# Designing a minibinder against TssJ: what each part of the interface asks for

The target is TssJ, the type VI secretion system lipoprotein from Zooshikella, a piece of the membrane complex that anchors that system. The chemical problem is a mixed one. The site has a strand with backbone groups that can take hydrogen bonds, next to proline-bearing loops that offer mostly flat, greasy surface. A few charged and polar side chains sit around them. A binder has to cover the greasy parts without leaving polar groups unpaired.

The structures are computer models, and the effects on binding are computed from those interfaces, not measured at the bench.

Target sequence: MMKKRCSWPMTLCWGLITVAISGCSGVTEKITNLWSSPNAVKEIAVVAEPAANQNSATALDIVFVYENELVKQLPDTGPKWFQARAQWQQQYPQQFEWISLQIPPGQQVKQVTLPDRASDAQYIVGFANYLTEQGQYPFNLTPLKQVQIRLQADRIEVIDKTMN

Starting binder, 78 residues: MYSVVRLYDGEGRSKFYYVNPDDDSTLLYQKDPDDPDPNGERLQFLGQAESREEAERLIEEFKRDPLAYARKYGVRLQ

This is the structural model for those sequences.
Amino acid sequence: MMKKRCSWPMTLCWGLITVAISGCSGVTEKITNLWSSPNAVKEIAVVAEPAANQNSATALDIVFVYENELVKQLPDTGPKWFQARAQWQQQYPQQFEWISLQIPPGQQVKQVTLPDRASDAQYIVGFANYLTEQGQYPFNLTPLKQVQIRLQADRIEVIDKTMN
Amino acid sequence: MYSVVRLYDGEGRSKFYYVNPDDDSTLLYQKDPDDPDPNGERLQFLGQAESREEAERLIEEFKRDPLAYARKYGVRLQ
């Protein structure tokens, strides 16, 4: 009588856990898929045209922000970013990172090495230390898949190679 | 065509390169998160050359007199 009662409730609880896990798995999978793709970036290439940045090497940072609340605090120009980045590293050492490139005119990087956490970034943005104001505006990479950053004489053009 | 470049540090030491635009740049590096400028090295564009021989001549001309080079070729020093 005691063995039969204990086995029966444990069997029913195990079956209910299995059904609940299956139901929660369906909802969890939908919720996880909704939040598991905060950016689309797979590849980044950089191409400096022969006259890039008025015939000057370009400092280019690609910034990966892992905390959405920090996006609003980002500087609104490349030069401001380069002035602020050391303090950002001290204040937010785990909440963002960046790749720093220096690219001369006529050169390219066919595939930038992305950080291990790049797929987790909530926002991906480029900053360049251009001589012209037009080239100093930040550019959002977050929705782009196969990114090509073209450094032109006075501005930066961003292309998603998958948008054909 | 080659991009002729100088890599210089805060102690005044320079390395010179000329690179083909079809090659990935070996001059690019990712920043160490704990050191915002670990090498202090800056990239300076010196110009383009059609041959390795021309690139080497430009480098030697720059080494001889960087200020005169900058005036002659319209290159920004820094």

In the starting model, binder strand 3 did much of the work. L43 packed against the target's A57, Q102, I103 and P104, while F45 covered N55, P104 and P105. On strand 1, V5 lay against P104 and the S3 side chain hydrogen-bonded to the backbone of P105. Each trial below is compared with the baseline, meaning the best design up to that point.

## The binder loop at 29–31, facing target S100 to Q102

Trial 1 combined K31L, in the loop before strand 3, with Q78R at the C-terminal end. Predicted affinity rose, and both replacements were carried forward. K31 had made no steady contact; L31 packed on S100 and Q102 and paired backbone to backbone with S100. Position 78 touched nothing steadily before or after. The binder also shifted, bringing Y29 onto P104 and into hydrogen bonds with Q102 and Q107. A greasy side chain probably suits this spot better than a charged one, though the shift clouds the credit.

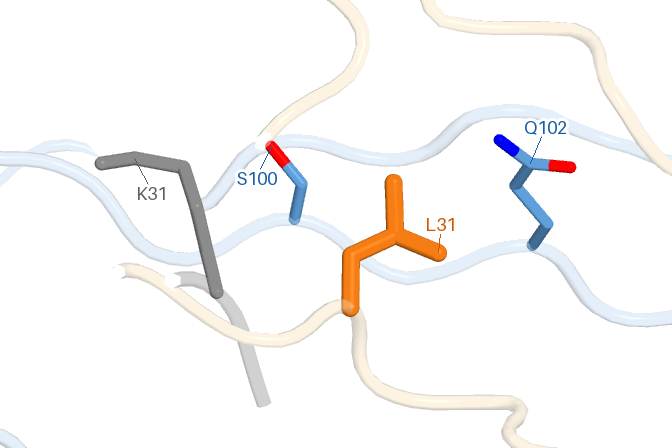
K31L, with the old binder laid onto the new pose: old side chain gray, new one orange, and target residues S100 and Q102 blue. Each close-up shows one of several predicted models, with close polar atoms joined by dashes; only those that persist from model to model count as bonds in the text.

Trial 2 combined Q30V, in the same loop, with L43V on strand 3. It underperformed the baseline by a wide margin in silico, so the baseline stayed. Q30 had packed on L101 and T113, with its side chain hydrogen-bonded to the backbone of T113; V30 made only slight contact with I99 and S100. V43 kept the backbone bond to Q102 but no longer packed on P104. Valine cannot hydrogen-bond through its side chain, which may explain part of the drop. The two changes were not separated.

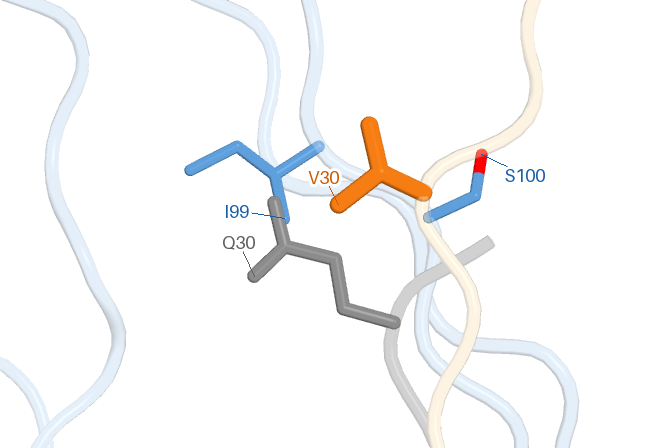
Q30V, with the old binder laid onto the new pose, beside target residues I99 and S100.

## Strand 3 and the loops around it

Trial 3 combined G40D, in the loop leading into strand 3, with F45L on the strand. The predicted effect was strongly negative, and the baseline was kept. G40 had offered a backbone hydrogen bond to Q102, and F45 had packed on N55, P104 and P105. The model gave no trustworthy placement for the variant, so its new contacts are unknown. Leucine lacks the aromatic ring that F45 set against the prolines, a plausible but unisolated reason.

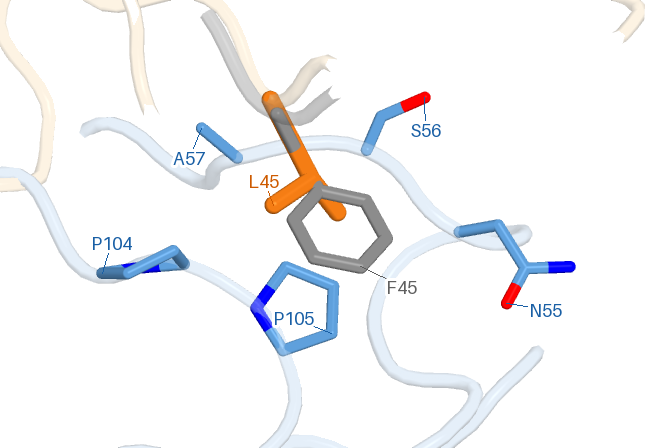
F45L, with the variant laid onto the earlier design's pose, near target residues N55, S56, A57, P104 and P105.

Trial 4 combined N20D, in the loop after strand 2, with Q30V again. Predicted affinity fell, less steeply than in trial 2, and neither replacement was kept. Residue 20 made only marginal contact with Q107 in either form. V30 had no steady contact in place of Q30's grip on L101 and T113, and Y29 lost its bonds to Q102 and Q107 as the binder shifted. The loss of a polar side chain at 30 is again a likely contributor.

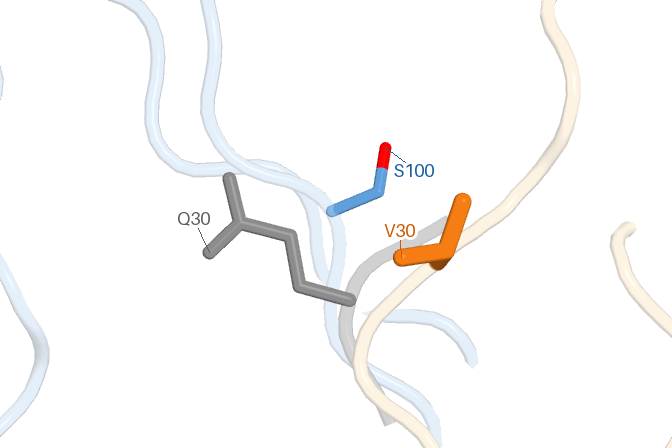
Q30V, with the old binder laid onto the new pose, beside target residue S100.

Trial 5 combined V5L on strand 1 with L31Y in the loop. The design fell far below the baseline in silico, which therefore stood. V5 had packed on P104, and L31 on S100 and Q102. No reliable pose came out for the pair, so the contacts cannot say which change mattered. Tyrosine's larger, partly polar side chain may fit poorly where L31 sat.

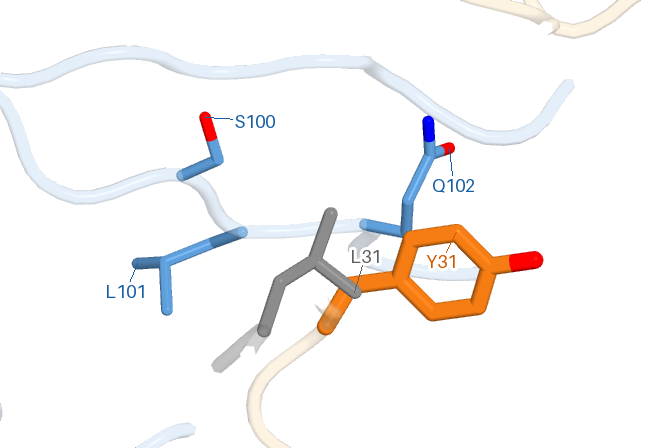
L31Y, shown with target residues S100, L101 and Q102.

Trial 6 combined Q30A with R42F, in the loop just before strand 3. Predicted affinity dropped sharply, and the baseline was unchanged. Q30 had its contacts with L101 and T113 to lose, while R42 had met Q102 through a backbone hydrogen bond. Alanine is too small and nonpolar to replace what glutamine did, which could account for some of the loss. The variant's placement was too uncertain to confirm that or to judge F42.

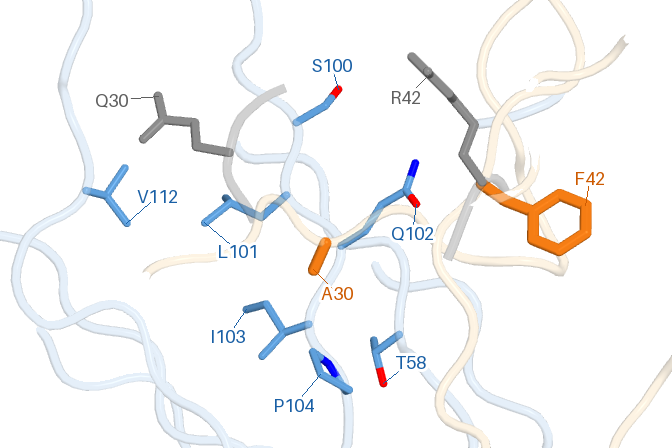
Q30A and R42F, with the variant laid onto the earlier design's pose, near target residues T58, S100, L101, Q102, I103, P104 and V112.

Trial 7 combined L31M, in the loop, with F45Q on strand 3. The predicted effect was negative and large; the baseline carried on. L31 had packed on S100 and Q102, and F45 on N55 and the two prolines. With no dependable model of the variant, the new contacts stay open. Replacing an aromatic ring with a polar amide beside prolines is the more obvious suspect, but this trial does not isolate it.

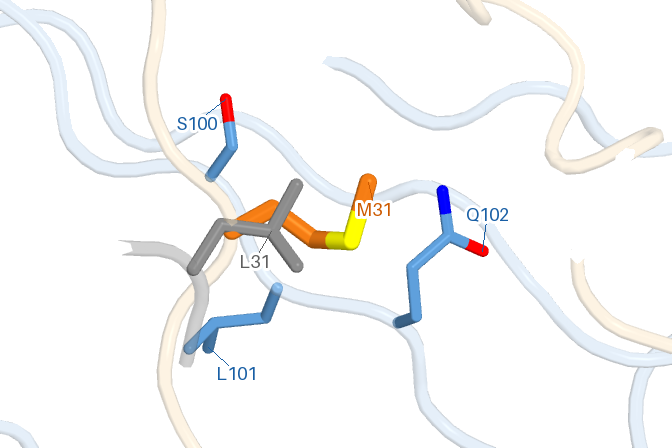
L31M, shown with target residues S100, L101 and Q102.

## The corner formed by target P50, P105 and G106

Trial 8 combined N20D and D22K, both in the loop after strand 2, with Q48Y on strand 3. It outperformed the baseline in silico, and all three replacements were carried forward. Q48 had only grazed P50, P105 and G106. Y48 packed on all three, and its side chain hydrogen-bonded to the backbone of P50 and G106. D20 changed little, and K22 came only marginally near K110. The contacts point to tyrosine, which brings both an aromatic ring and a polar group, as the likeliest source of the gain.

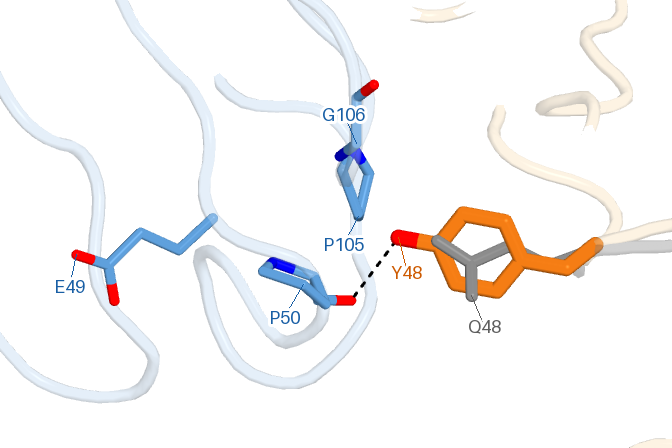
Q48Y, shown with target residues E49, P50, P105 and G106.

Trial 9 combined D24N, in the loop after strand 2, with L31E and Y48H. Predicted affinity fell a long way, and the baseline held. D24's side chain had hydrogen-bonded to the backbone of K110; N24 kept only the packing. E31 formed a salt bridge with R85 but gave up L31's contacts with S100 and Q102. H48 stayed on P50 and P105 but lost G106. One new salt bridge apparently did not repay these combined losses.

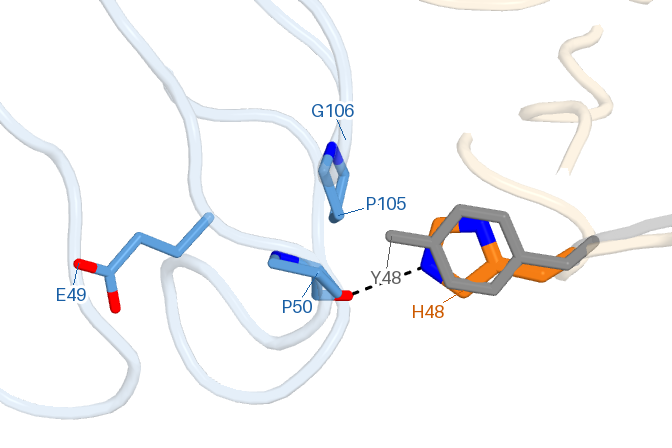
Y48H, shown with target residues E49, P50, P105 and G106.

Trial 10 combined Q30L, in the loop, with R76E near the C-terminus. It underperformed by a large margin in silico, leaving the baseline as it was. L30 had no steady contact, where Q30 had held L101 and T113. R76 had packed on L131, while E76 merely brushed S56. Y29 also lost its pairing with Q102 and its packing on P104. Greasiness alone evidently did not replace glutamine's polar group at 30, although the change at 76 may have added to the loss.

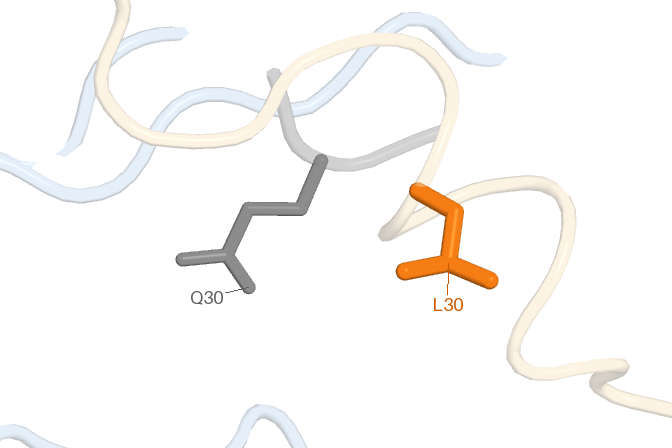
Q30L, with the old binder laid onto the new pose; no target residue is close enough to be drawn.

## Strand 1 at P104, and the loop near W98 and Q89

Trial 11 combined V5I on strand 1 with D34N in the loop before strand 3. Predicted affinity rose, and both replacements joined the baseline. I5 packed on P104 just as V5 had. D34 had made no steady contact, whereas N34 hydrogen-bonded to Q89. Nearby, P33 now packed on W98 and the backbone of N39 bonded to N129, while L31 lost its packing on S100. The neutral asparagine may suit this polar spot better than aspartate, but the credit is shared.

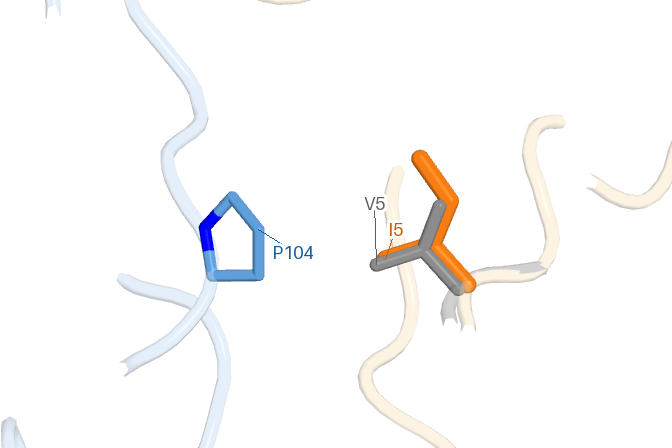
V5I, shown with target residue P104.

Trial 12 combined S25A, in the loop after strand 2, with Y69S on helix 2. Predicted affinity was essentially unchanged, and the baseline was retained. Neither position touched the target steadily in either form, which fits the flat result. The model did show new hydrogen bonds from G74 and R76 to N55, and from R76 to Q54, without a visible benefit.

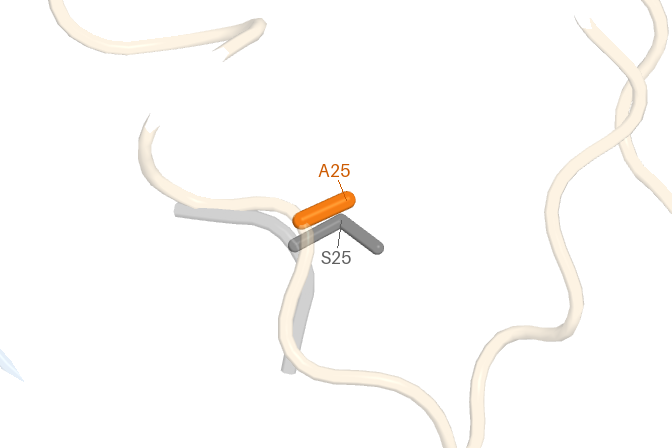
S25A; no target residue is close enough to be drawn.

Trial 13 combined Q30N, L31I and D37E, all in the loop before strand 3. The predicted effect was negative and large, so the baseline stayed. N30 paired through its backbone with S100 but lost L101 and T113. I31 only skimmed S100. D37 had bonded to R85 and Q102; E37 had no steady contact. Asparagine is shorter than glutamine, which may be why polarity alone was not enough at 30, though the whole loop moved.

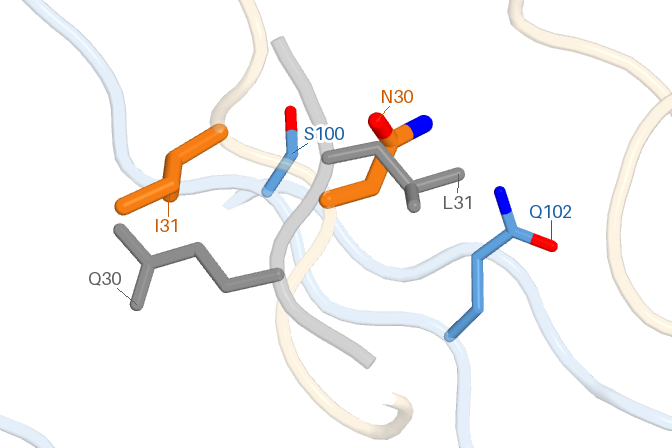
Q30N and L31I, with the old binder laid onto the new pose, near target residues S100 and Q102.

Trial 14 combined N34H, in the loop, with L43N and F45S on strand 3. Predicted affinity collapsed relative to the baseline, which remained in place. N34 had bonded to Q89, L43 had packed on Q102 and P104, and F45 had covered N55, P104 and P105. The variant's pose was not trustworthy. Two greasy side chains became small or polar ones beside prolines, a reasonable explanation that leaves H34 unjudged.

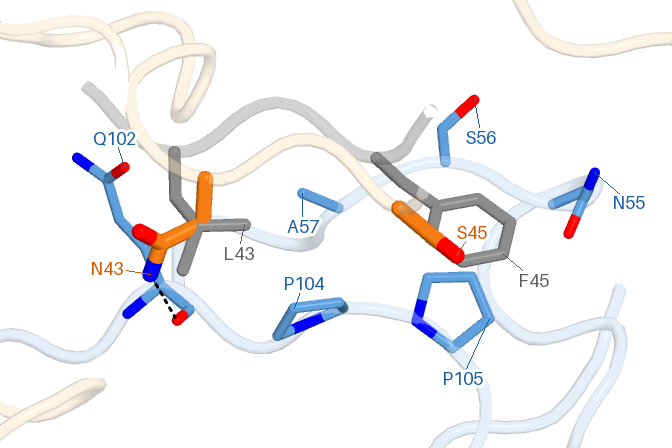
L43N and F45S, shown with target residues N55, S56, A57, Q102, P104 and P105.

## The edge at V109 and K110, and the P50 corner again

Trial 15 combined D24E, in the loop after strand 2, with E41K just before strand 3 and Y48P on it. It underperformed the baseline in silico, and none of the three was kept. E24 gained packing on K110, and K41 stayed as marginal as E41. P48 lost every steady contact that Y48 had made with P50, P105 and G106. Losing the aromatic ring and its polar group is the likeliest reason, although contacts at W98, Q89 and N129 vanished too.

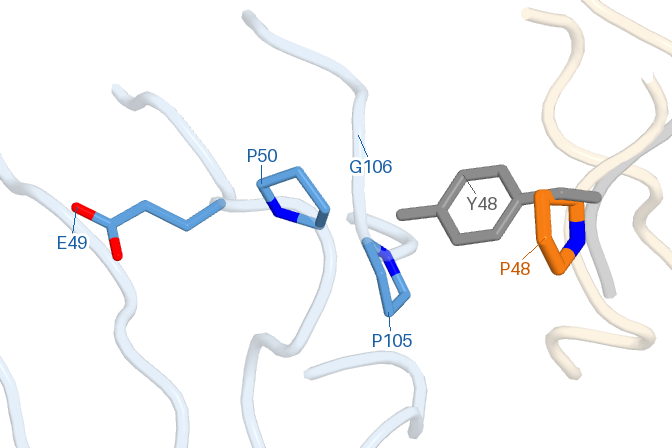
Y48P, shown with target residues E49, P50, P105 and G106.

Trial 16 combined T26P, Y29F and P38Y, all in loops. Predicted affinity fell, and the baseline was not replaced. P26 lost T26's packing on V109. F29 kept its packing on P104, Q107 and V109 but lost the hydrogen bond to Q107, as expected without tyrosine's hydroxyl. Y38 touched R85 only lightly. Bonds from N34 and D37 also disappeared, so the blame cannot be assigned to one change.

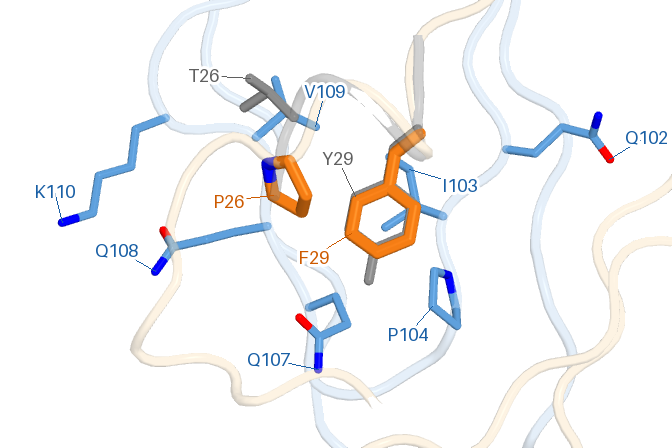
Y29F and T26P, shown with target residues Q102, I103, P104, Q107, Q108, V109 and K110.

## The whole interface

The best design overall was the baseline set in trial 11. It carries V5I, N20D, D22K, K31L, D34N, Q48Y and Q78R, and its predicted affinity is far above that of the start.

Final binder: MYSVIRLYDGEGRSKFYYVDPKDDSTLLYQLDPNDPDPNGERLQFLGYAESREEAERLIEEFKRDPLAYARKYGVRLR

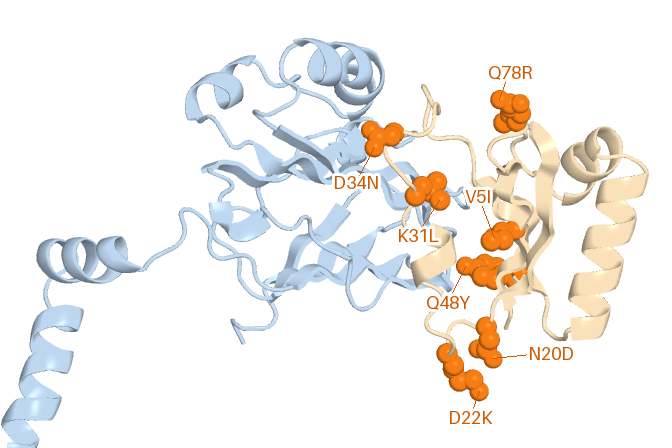
The whole final complex, target pale blue and binder pale orange, with side chains that differ from the start as orange spheres.

## What this target wants from a binder

The predictions favor aromatic side chains over the proline surfaces. At 45, phenylalanine covers N55, P104 and P105, and every design with leucine, glutamine or serine there scored far worse, always alongside other changes. At 48, tyrosine suits P50, P105 and G106; histidine kept part of that contact and proline none, both in designs that lost ground.

Position 30 calls for glutamine, long enough to reach L101 and T113 and polar enough to bond to the latter's backbone. Valine, alanine, leucine and asparagine all appeared in losing designs. At 31, leucine is favored over the original lysine; tyrosine, methionine, glutamate and isoleucine each came with a predicted loss, but never alone.

Next to P104, the predictions favor greasy side chains: leucine at 43, and isoleucine at 5, where valine also packed. Tyrosine at 29 adds a hydrogen bond to Q107. Around the rim, asparagine at 34, aspartate at 37 and arginine at 76 make useful-looking contacts, with less certain individual value.

What to avoid, on this evidence, is trimming or polarizing the side chains over the prolines, or trading the glutamine at 30 for a greasy or shorter residue. A new salt bridge is also a poor bargain if it costs established packing.